The target is a C-type lectin domain-containing protein from oysters (Ostreidae), possibly a single domain of it.

Target sequence: MFSVNKNQRKCLCCPDLTGSDITDPEWESFIPPACATGYATYNYTDIQICLKYVSVPASYPEAAELCEAEGGDLIRLDSQLKHDIMTDYLVPIANGSTIDVWIQGEKYAGGYIFHDGSPFPTDFGTGTFCPVELNSDPNEIRFRAHGSTTFKCWDRAQHHLYSYLCEYYRRFTI

Starting minibinder sequence: QAFRYANFEDFLNARYRRRARRYLRRHGAGGSAAAVRRVYRQFQRQQRKDRSLYRRVYERLKARQ

Computed backbone of the complex, before any changes:
């Protein structure tokens, strides 16, 4: 009689069990844990990035507080890789529609910053990032991702209500 | 049951203390106390400018408890 576990979704090395003494607990230990419930998981060599789209609109400060309550923050777009991951995640959610999503970014006198005060990138060369336009409105001081299949970062006054994107991450020791 | 912040001013201060701590962690040995204070004061000025919005946020978060 042959028994097969129908719910085995990931088996990195399950060779022939006939007469074999091969164990693979080390293989299973190479599978990083999934992100928390409700978060999409993006795994790389030394980092796991967890993303959650929240469709219920909020103002920028409320969205940031809600992400922080879950142990993270609004998504930090500090590299082309992070932008590409966000795009991959949001395109199926947008499903052909144009969407707006709060992301981490704040205007202050003399520039743009993330929540930790580090510079917000305004020129990733051929990248798809913020701000798309300089404007003179002193009230448009936060950033949202805007798009459908490609995303640009646009400024907006923080009282406007948008969906938002929470992020947290883990680093692995290699 | 009890909301985490004692009052609205505590909520505002906790936000900016959290950001100042993030700055120090990211920039550690290279960060300066003057730079942290400058960023912190600017965030406080922005919050004063939008105080009614932050009050609404505080009340909504409190109501979720």
């Amino acid at each position: 009689m042959f028994s097969v576990n129908k719910n085995q979704r990931k088996c990195l090395c399950c060779p022939d069990l006939t007469g074999s003494d091969i164990t693979d607990p080390e293989w299973e230990s190479f599978i990083p844990p999934a992100c928390a419930t409700g978060y999409a998981t993006y795994n790389y060599t030394d980092i796991q990035i967890c993303l959650k789209y929240v469709s219920v609109p909020a103002s920028y400060p409320e969205a940031a507080e809600l992400c922080e309550a879950e142990g993270g923050d609004l998504i930090r777009l500090d590299s082309q890789l992070k932008h590409d991951i966000m795009t991959d995640y949001l395109v199926p959610i947008a499903n052909g529609s144009t969407i707006d999503v709060w992301i981490q970014g704040e205007k202050y006198a003399g520039g743009y910053i993330f929540h930790d005060g580090s510079p917000f990138p305004t020129d990733f060369g051929t990248g798809t990032f913020c701000p798309v336009e300089l404007n003179s409105d002193p009230n448009e001081i936060r950033f949202r991702a805007h798009g459908s299949t490609t995303f640009k970062c646009w400024d907006r006054a923080q009282h406007h209500l948008y969906s938002y994107l929470c992020e947290y991450y883990r680093r692995f020791t290699i | 049951q009890a909301f985490r912040y004692a009052n609205f001013e505590d909520f505002l201060n906790a936000r900016y203390r959290r950001r100042a701590r993030r700055y120090l962690r990211r920039h550690g040995a290279g960060g300066s106390a003057a730079a942290v204070r400058r960023v912190y004061r600017q965030f406080q000025r922005q919050q004063r400018k939008d105080r009614s919005l932050y009050r609404r946020v505080y009340e909504r978060l409190k109501a979720r408890q």

All structures and binding effects described here are computed, and none has been measured.

The first design is Gln46Tyr + Leu53Ile, both in the binder's second helix. Gln46 grazes target Tyr108 and Arg142, while Leu53 rests against target Pro61, Gln158 and His159. The pair is predicted to destabilize the complex severely. No reliable binding arrangement emerges, so the contacts cannot show whether the bulky ring or the branched isoleucine is responsible.

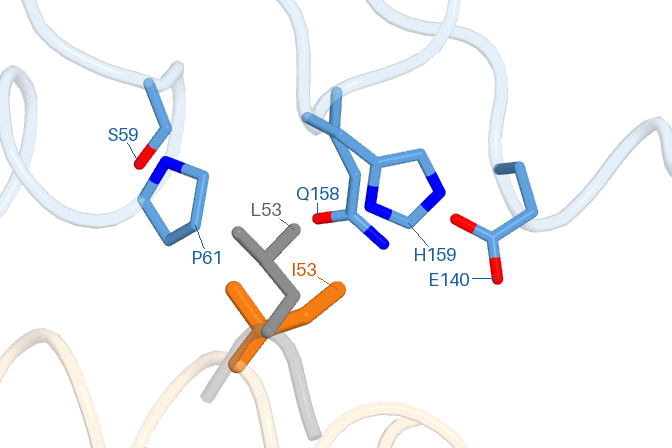
Leu53Ile near target Pro61, Gln158 and His159, with the old side chain in gray, the new one in orange and target residues in blue. The close-ups each come from a single predicted structure, whose polar contacts are dashed; the description keeps to bonds found in a majority of the models.

Phe43Tyr + Tyr54Trp enlarges two aromatic residues of the same helix. Phe43 lies against target Ile113, and Tyr54 touches target Pro61 and hydrogen-bonds to Gln158. This design scores far below the starting sequence. Its placement on the target is again uncertain, and crowding by either larger side chain is only a possibility.

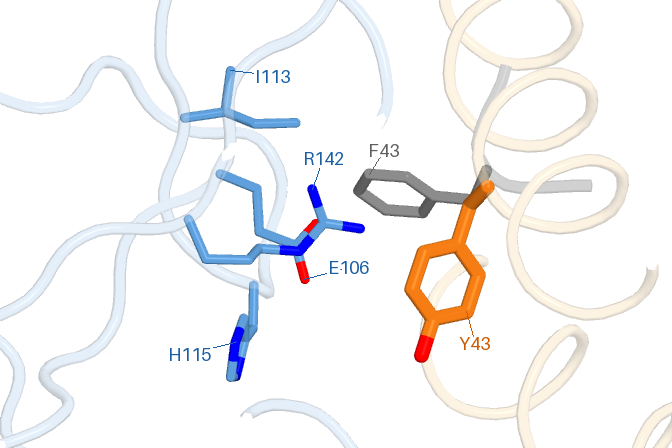
Phe43Tyr with target Glu106, Ile113, His115 and Arg142.

In the binder's first helix, Arg15Thr + His27Asn replaces an arginine that forms a salt bridge with target Glu65 and a histidine with no lasting contact. Affinity is expected to be greatly enhanced, and this design becomes the parent sequence. Thr15 hardly reaches Glu65, but Asn27 hydrogen-bonds to the backbone of target Gly117. Binder Tyr23 shifts from target Asp116 to Tyr108, binder Gln1 meets target Ala69, and binder Arg19 approaches the like-charged target Arg142. The new hydrogen bond may anchor the helix, or losing Arg15 may relieve a crowd of positive charges; the two effects are not separated.

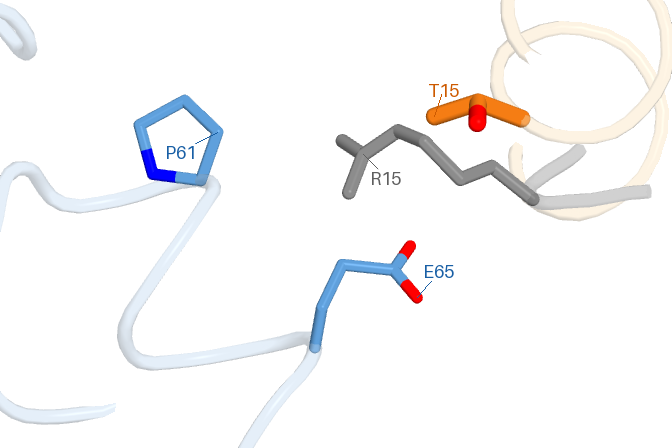
Arg15Thr with target Pro61 and Glu65.

Arg26Val + Gln42Asp alters both helices. Arg26 lies across target Asp116 and Ser118, and Gln42 both touches and hydrogen-bonds to target Tyr108. The combination is predicted to improve binding and is carried forward as the parent sequence. Val26 contacts only Ser118, while Asp42 keeps both interactions with Tyr108. Shorter side chains may fit these loop and strand surfaces with less loss of flexibility, although neither substitution can be credited alone.

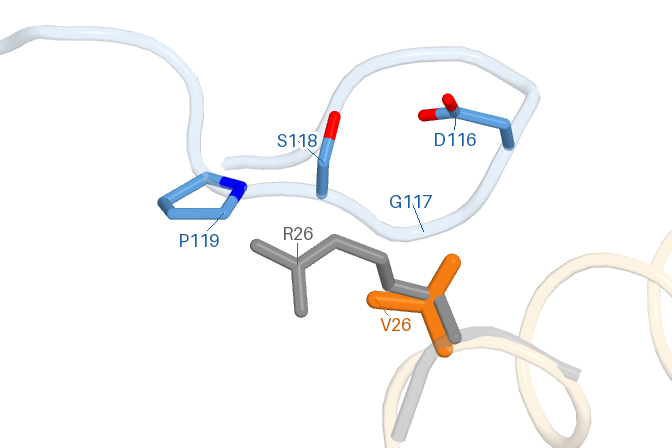
Arg26Val beside target Asp116, Gly117, Ser118 and Pro119.

Gln46Tyr + Leu53Ile is next applied to this parent sequence, in which Gln46 touches target Ile141 and Leu53 still meets target Pro61, Gln158 and His159. The design scores far lower. As before, it has no dependable position on the target, suggesting that the intervening substitutions do not make room for this pair.

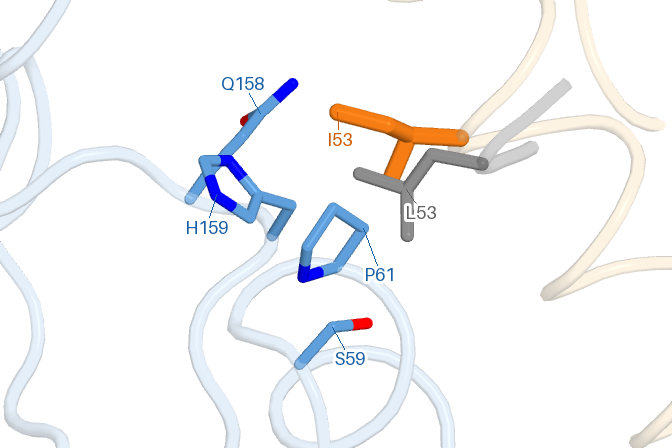
Leu53Ile with target Ser59, Pro61, Gln158 and His159.

Arg19Tyr + Gln46Tyr replaces the glutamine beside target Ile141 and an arginine that pairs with target Glu106 near Arg142. A large reduction in affinity is expected. Tyr19 leans on target His115, Tyr46 meets target Tyr108, and binder Val26 picks up target Asp116. The new ring contacts may not compensate for the lost salt bridge, though Tyr46, shared with the earlier pairing, is equally suspect.

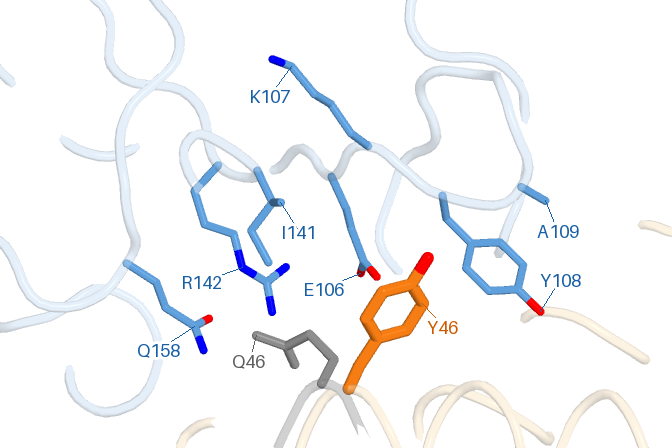
Gln46Tyr among target Glu106, Tyr108, Ile141, Arg142 and Gln158.

Ala2Pro + Leu53Ile combines a position in the binder's N-terminal loop, which has no steady contact, with the leucine on target Pro61, Gln158 and His159. Binding is predicted to be strongly impaired. Pro2 stays clear of the target, and Ile53 loses Gln158. Binder Val57 moves from target Pro61 to Glu65, binder Leu61 leaves Glu65, and binder Gln46 leaves target Ile141. Isoleucine branches closer to the backbone than leucine and may unseat the second helix.

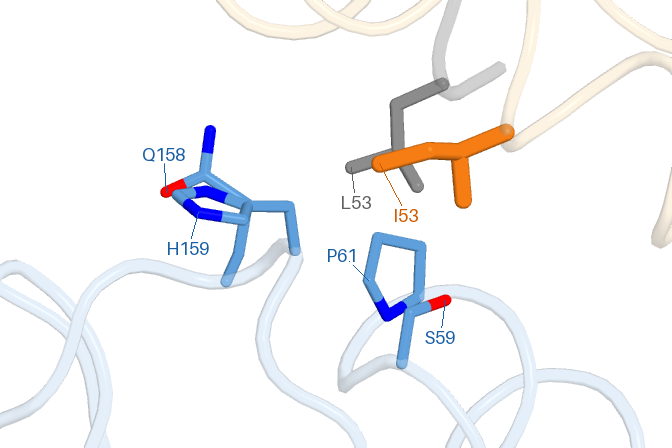
Leu53Ile beside target Ser59, Pro61, Gln158 and His159.

Phe11Tyr + Arg22Pro changes the first helix, where Phe11 rests on target Glu65 and Arg22 forms a salt bridge with target Glu68 while touching Asp116. The result scores far below the parent sequence. Tyr11 keeps the Glu65 contact, joined by binder Tyr5, but Pro22 retains only Asp116. The missing salt bridge is a likely cost, and proline also tends to disrupt helices.

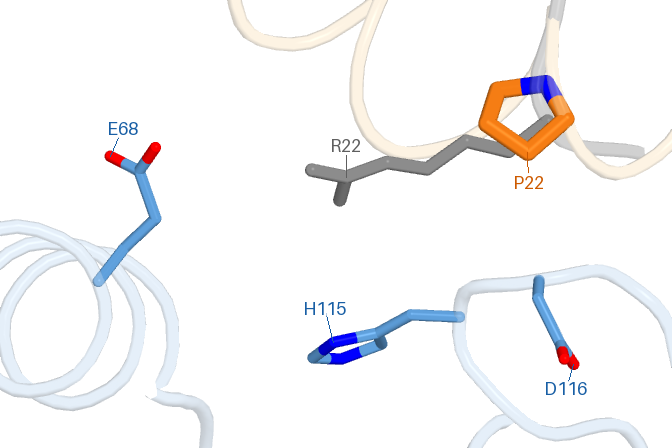
Arg22Pro with target Glu68, His115 and Asp116.

Val57Lys + Arg60Ala replaces a valine set against target Pro61 and Glu62 and an arginine that lies along Glu62 in a salt bridge. These substitutions are predicted to destabilize the complex greatly. The binder adopts a different orientation, with neither new residue steadily touching the target. Removing a compact nonpolar contact and a charge pair together probably releases this end of the helix.

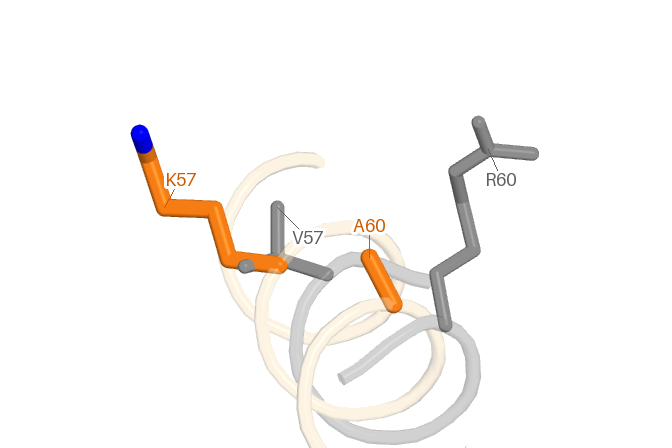
Val57Lys + Arg60Ala, with the parent binder superimposed on the variant and no target residue near enough to draw.

Thr15His + Asp42Leu revisits the threonine that skims target Glu65 and the aspartate hydrogen-bonded to target Tyr108. It is expected to reduce affinity sharply. His15 remains marginal, and Leu42 touches Tyr108 without a hydrogen bond. Added contacts, from binder Arg22 to target His115 and binder Val26 to target Asp116, do not compensate. Since glutamine and aspartate both form the bond, position 42 may need a polar group.

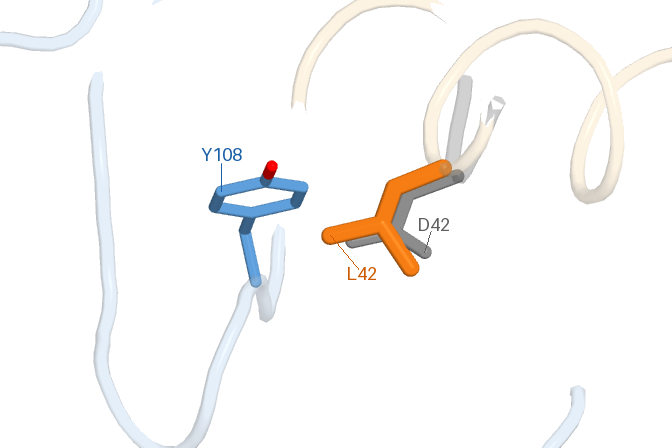
Asp42Leu with target Tyr108.

In Tyr54Leu + Arg60Lys, the original tyrosine covers target Pro61 and the arginine pairs with target Glu62. The design falls far below the parent sequence in score. Leu54 and Lys60 preserve those interactions, while binder Gln46 loses target Ile141 and binder Val26 gains target Asp116. The contacts do little to explain so large a change, although a flat ring may suit proline better than leucine does.

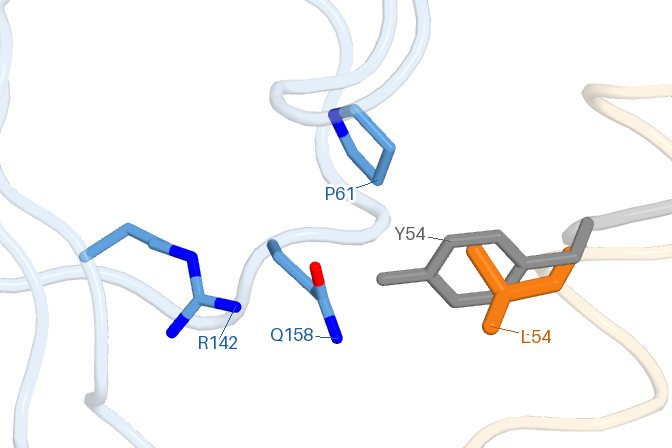
Tyr54Leu with target Pro61, Arg142 and Gln158.

Leu53Ile + Arg64Ala changes the leucine on target Pro61, Gln158 and His159 and an arginine lying against target Leu66. The prediction is a major impairment of binding. Ala64 loses its contact, and Ile53 now meets target Ser59 and Pro61. Binder Val57 and Leu61 rearrange as they did with Ala2Pro + Leu53Ile, binder Arg60 reaches target Leu66, and binder Gln46 trades target Ile141 for a hydrogen bond to Arg142. The recurring shift implicates isoleucine, though it is never tested alone.

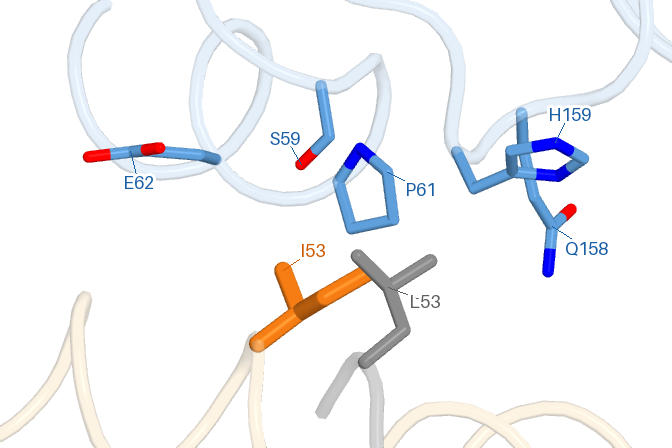
Leu53Ile among target Ser59, Pro61, Glu62, Gln158 and His159.

Arg22Trp + Lys49Glu replaces the arginine that engages target Glu68 and Asp116, along with a second-helix lysine lacking a steady partner. The complex is predicted to be strongly destabilized. Trp22 lies against target His115 and Asp116, Glu49 finds no partner, and binder Gln46 loses target Ile141. Tryptophan, like proline, gives up the Glu68 salt bridge, suggesting that this acidic patch favors a positive charge.

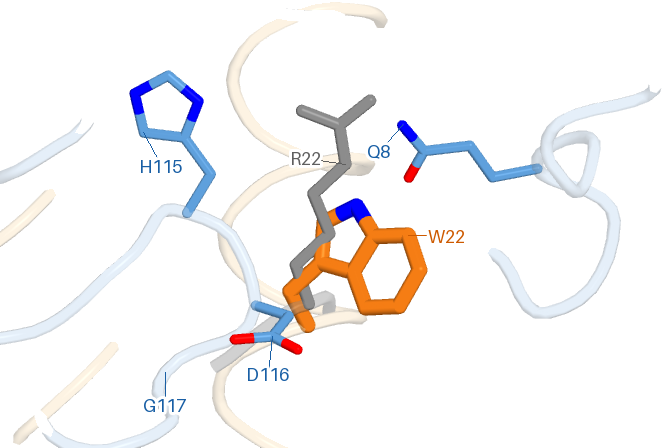
Arg22Trp near target His115, Asp116 and Gly117, with the parent binder superimposed on the variant.

Asp50Ser + Arg64Leu shortens both the aspartate hydrogen-bonded to target Gln158 and the arginine on target Leu66. Expected affinity drops steeply. Ser50 hydrogen-bonds to Gln158 and also to target Glu140, but Leu64 only brushes Leu66, and binder Gln46 loses target Ile141. As with alanine, position 64 may lack the necessary reach, and the extra hydrogen bond does not offset the losses.

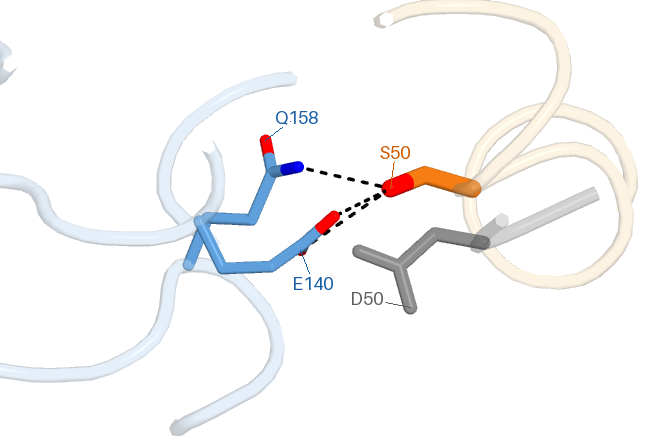
Asp50Ser with target Glu140 and Gln158.

Lys49Gln + Leu61Phe alters the unpartnered lysine and a binder leucine resting on target Glu65 and Leu66. This design scores below the parent sequence. Gln49 makes no steady contact, Phe61 keeps both of leucine's neighbors, and binder Arg64 gains a salt bridge to target Glu62. The contacts leave the decline unexplained.

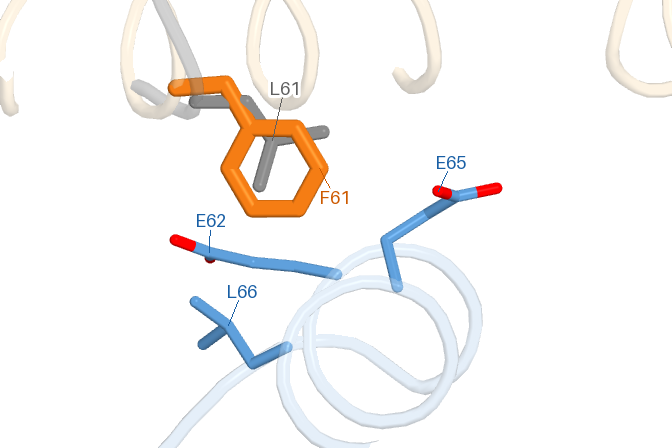
Leu61Phe with target Glu62, Glu65 and Leu66.

Arg18Lys + Tyr54Phe changes a first-helix arginine that bridges target Glu65 and Glu68 and the tyrosine on target Pro61. Predicted binding is essentially unchanged, and the parent sequence is retained. Lys18 keeps the salt bridges, and Phe54 stays on Pro61. Positive charge at 18 and a six-membered ring at 54 appear sufficient, with the tyrosine hydroxyl dispensable.

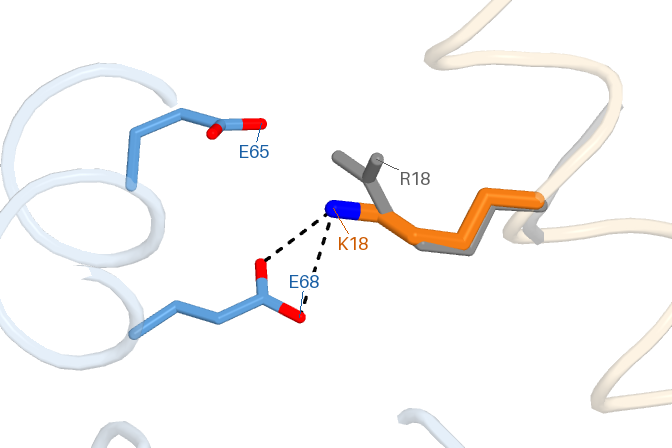
Arg18Lys with target Glu65 and Glu68.

Tyr23Trp + Leu61Lys replaces the tyrosine on target Tyr108 and Ile113 and the leucine on target Glu65 and Leu66. The pair is expected to reduce affinity greatly. Trp23 keeps its neighbors and adds target Gly117, while Lys61 forms a salt bridge with Glu65 but leaves Leu66. An exposed charge pair may be a poor exchange for nonpolar contact, and the larger ring may also crowd the loop.

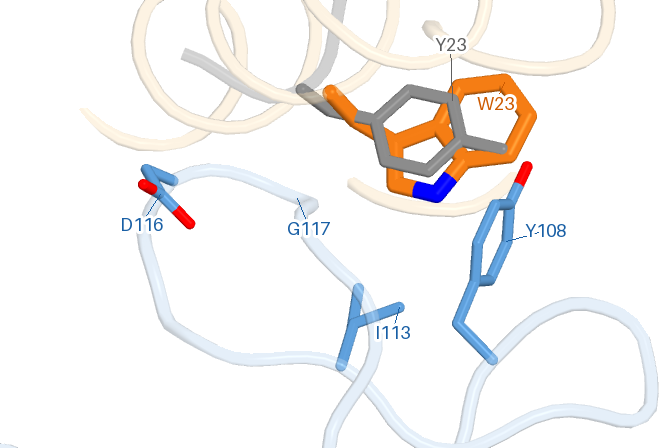
Tyr23Trp with target Tyr108, Ile113, Asp116 and Gly117.

Gln1His + Phe43Gln changes the binder's first residue, which grazes target Ala69, and the phenylalanine now lying on target Tyr108. The substitutions are predicted to impair binding. His1 touches target Ala69 and Glu70 and hydrogen-bonds to the Ala69 backbone, whereas Gln43 only skims target Glu106 and Tyr108. Lost ring-to-ring contact probably outweighs the gain at a flexible terminus.

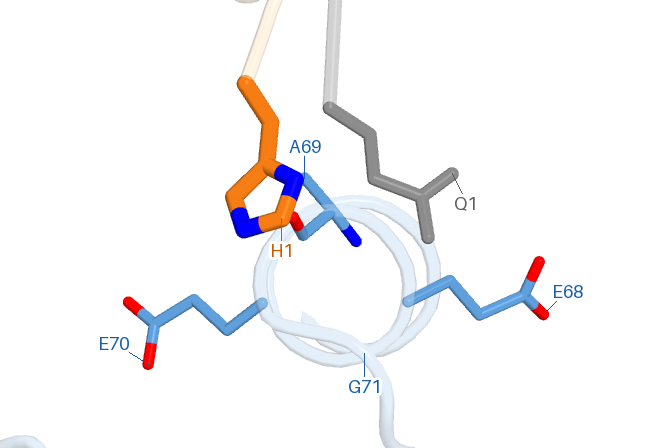
Gln1His with target Glu68, Ala69, Glu70 and Gly71.

Leu53His + Val57Gln puts polar side chains at two positions on target Pro61, where Leu53 also meets Gln158 and His159 and Val57 meets Glu62. The design scores far below the parent sequence. No reliable placement is obtained, consistent with the other substitutions here in suggesting that this surface needs closely fitting nonpolar groups.

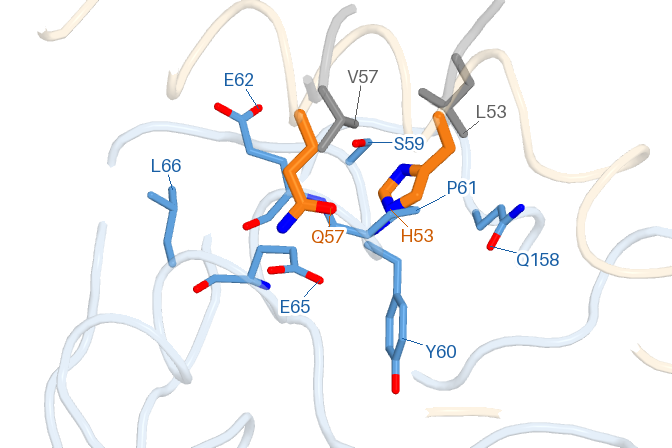
Leu53His + Val57Gln, overlaid on the parent complex near target Ser59, Pro61, Glu62 and Gln158.

The best design overall is Arg15Thr + Arg26Val + His27Asn + Gln42Asp. It scores far above the starting sequence, and its interface is modelled with confidence.

Final sequence: QAFRYANFEDFLNATYRRRARRYLRVNGAGGSAAAVRRVYRDFQRQQRKDRSLYRRVYERLKARQ

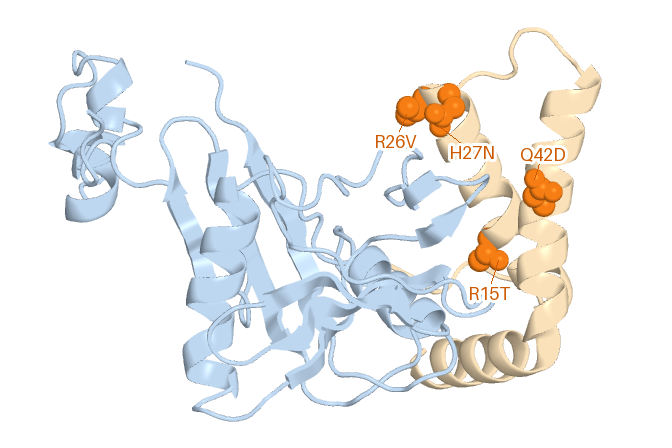
The final complex, with the target in pale blue, the binder in pale orange and side chains that differ from the start as orange spheres.

The predictions favor a binder that fits nonpolar side chains to the target helix and matches the acidic residues around them, although paired substitutions make each preference an inference. Binder Leu53, Val57 and tyrosine or phenylalanine at 54 cover target Pro61, while binder Leu61 and the long Arg64 cover target Leu66. Positive charges at binder positions 18, 19, 22 and 60 pair with target Glu65, Glu68, Glu106 and Glu62, but position 15 does not need one. Around target Tyr108, the predictions favor binder Tyr23, Phe43 and a hydrogen-bonding residue at 42, with Val26 and Asn27 on the target loop at Gly117 and Ser118. Binder Gln46 and Asp50 meet target Ile141 and Gln158.

The predictions disfavor isoleucine at 53, polar groups at 53 or 57, tyrosine at 46, larger rings at 23 or 54, loss of charge at 19 or 22, and shorter side chains at 64. Added contacts repeatedly fail to raise predicted affinity when existing ones are given up.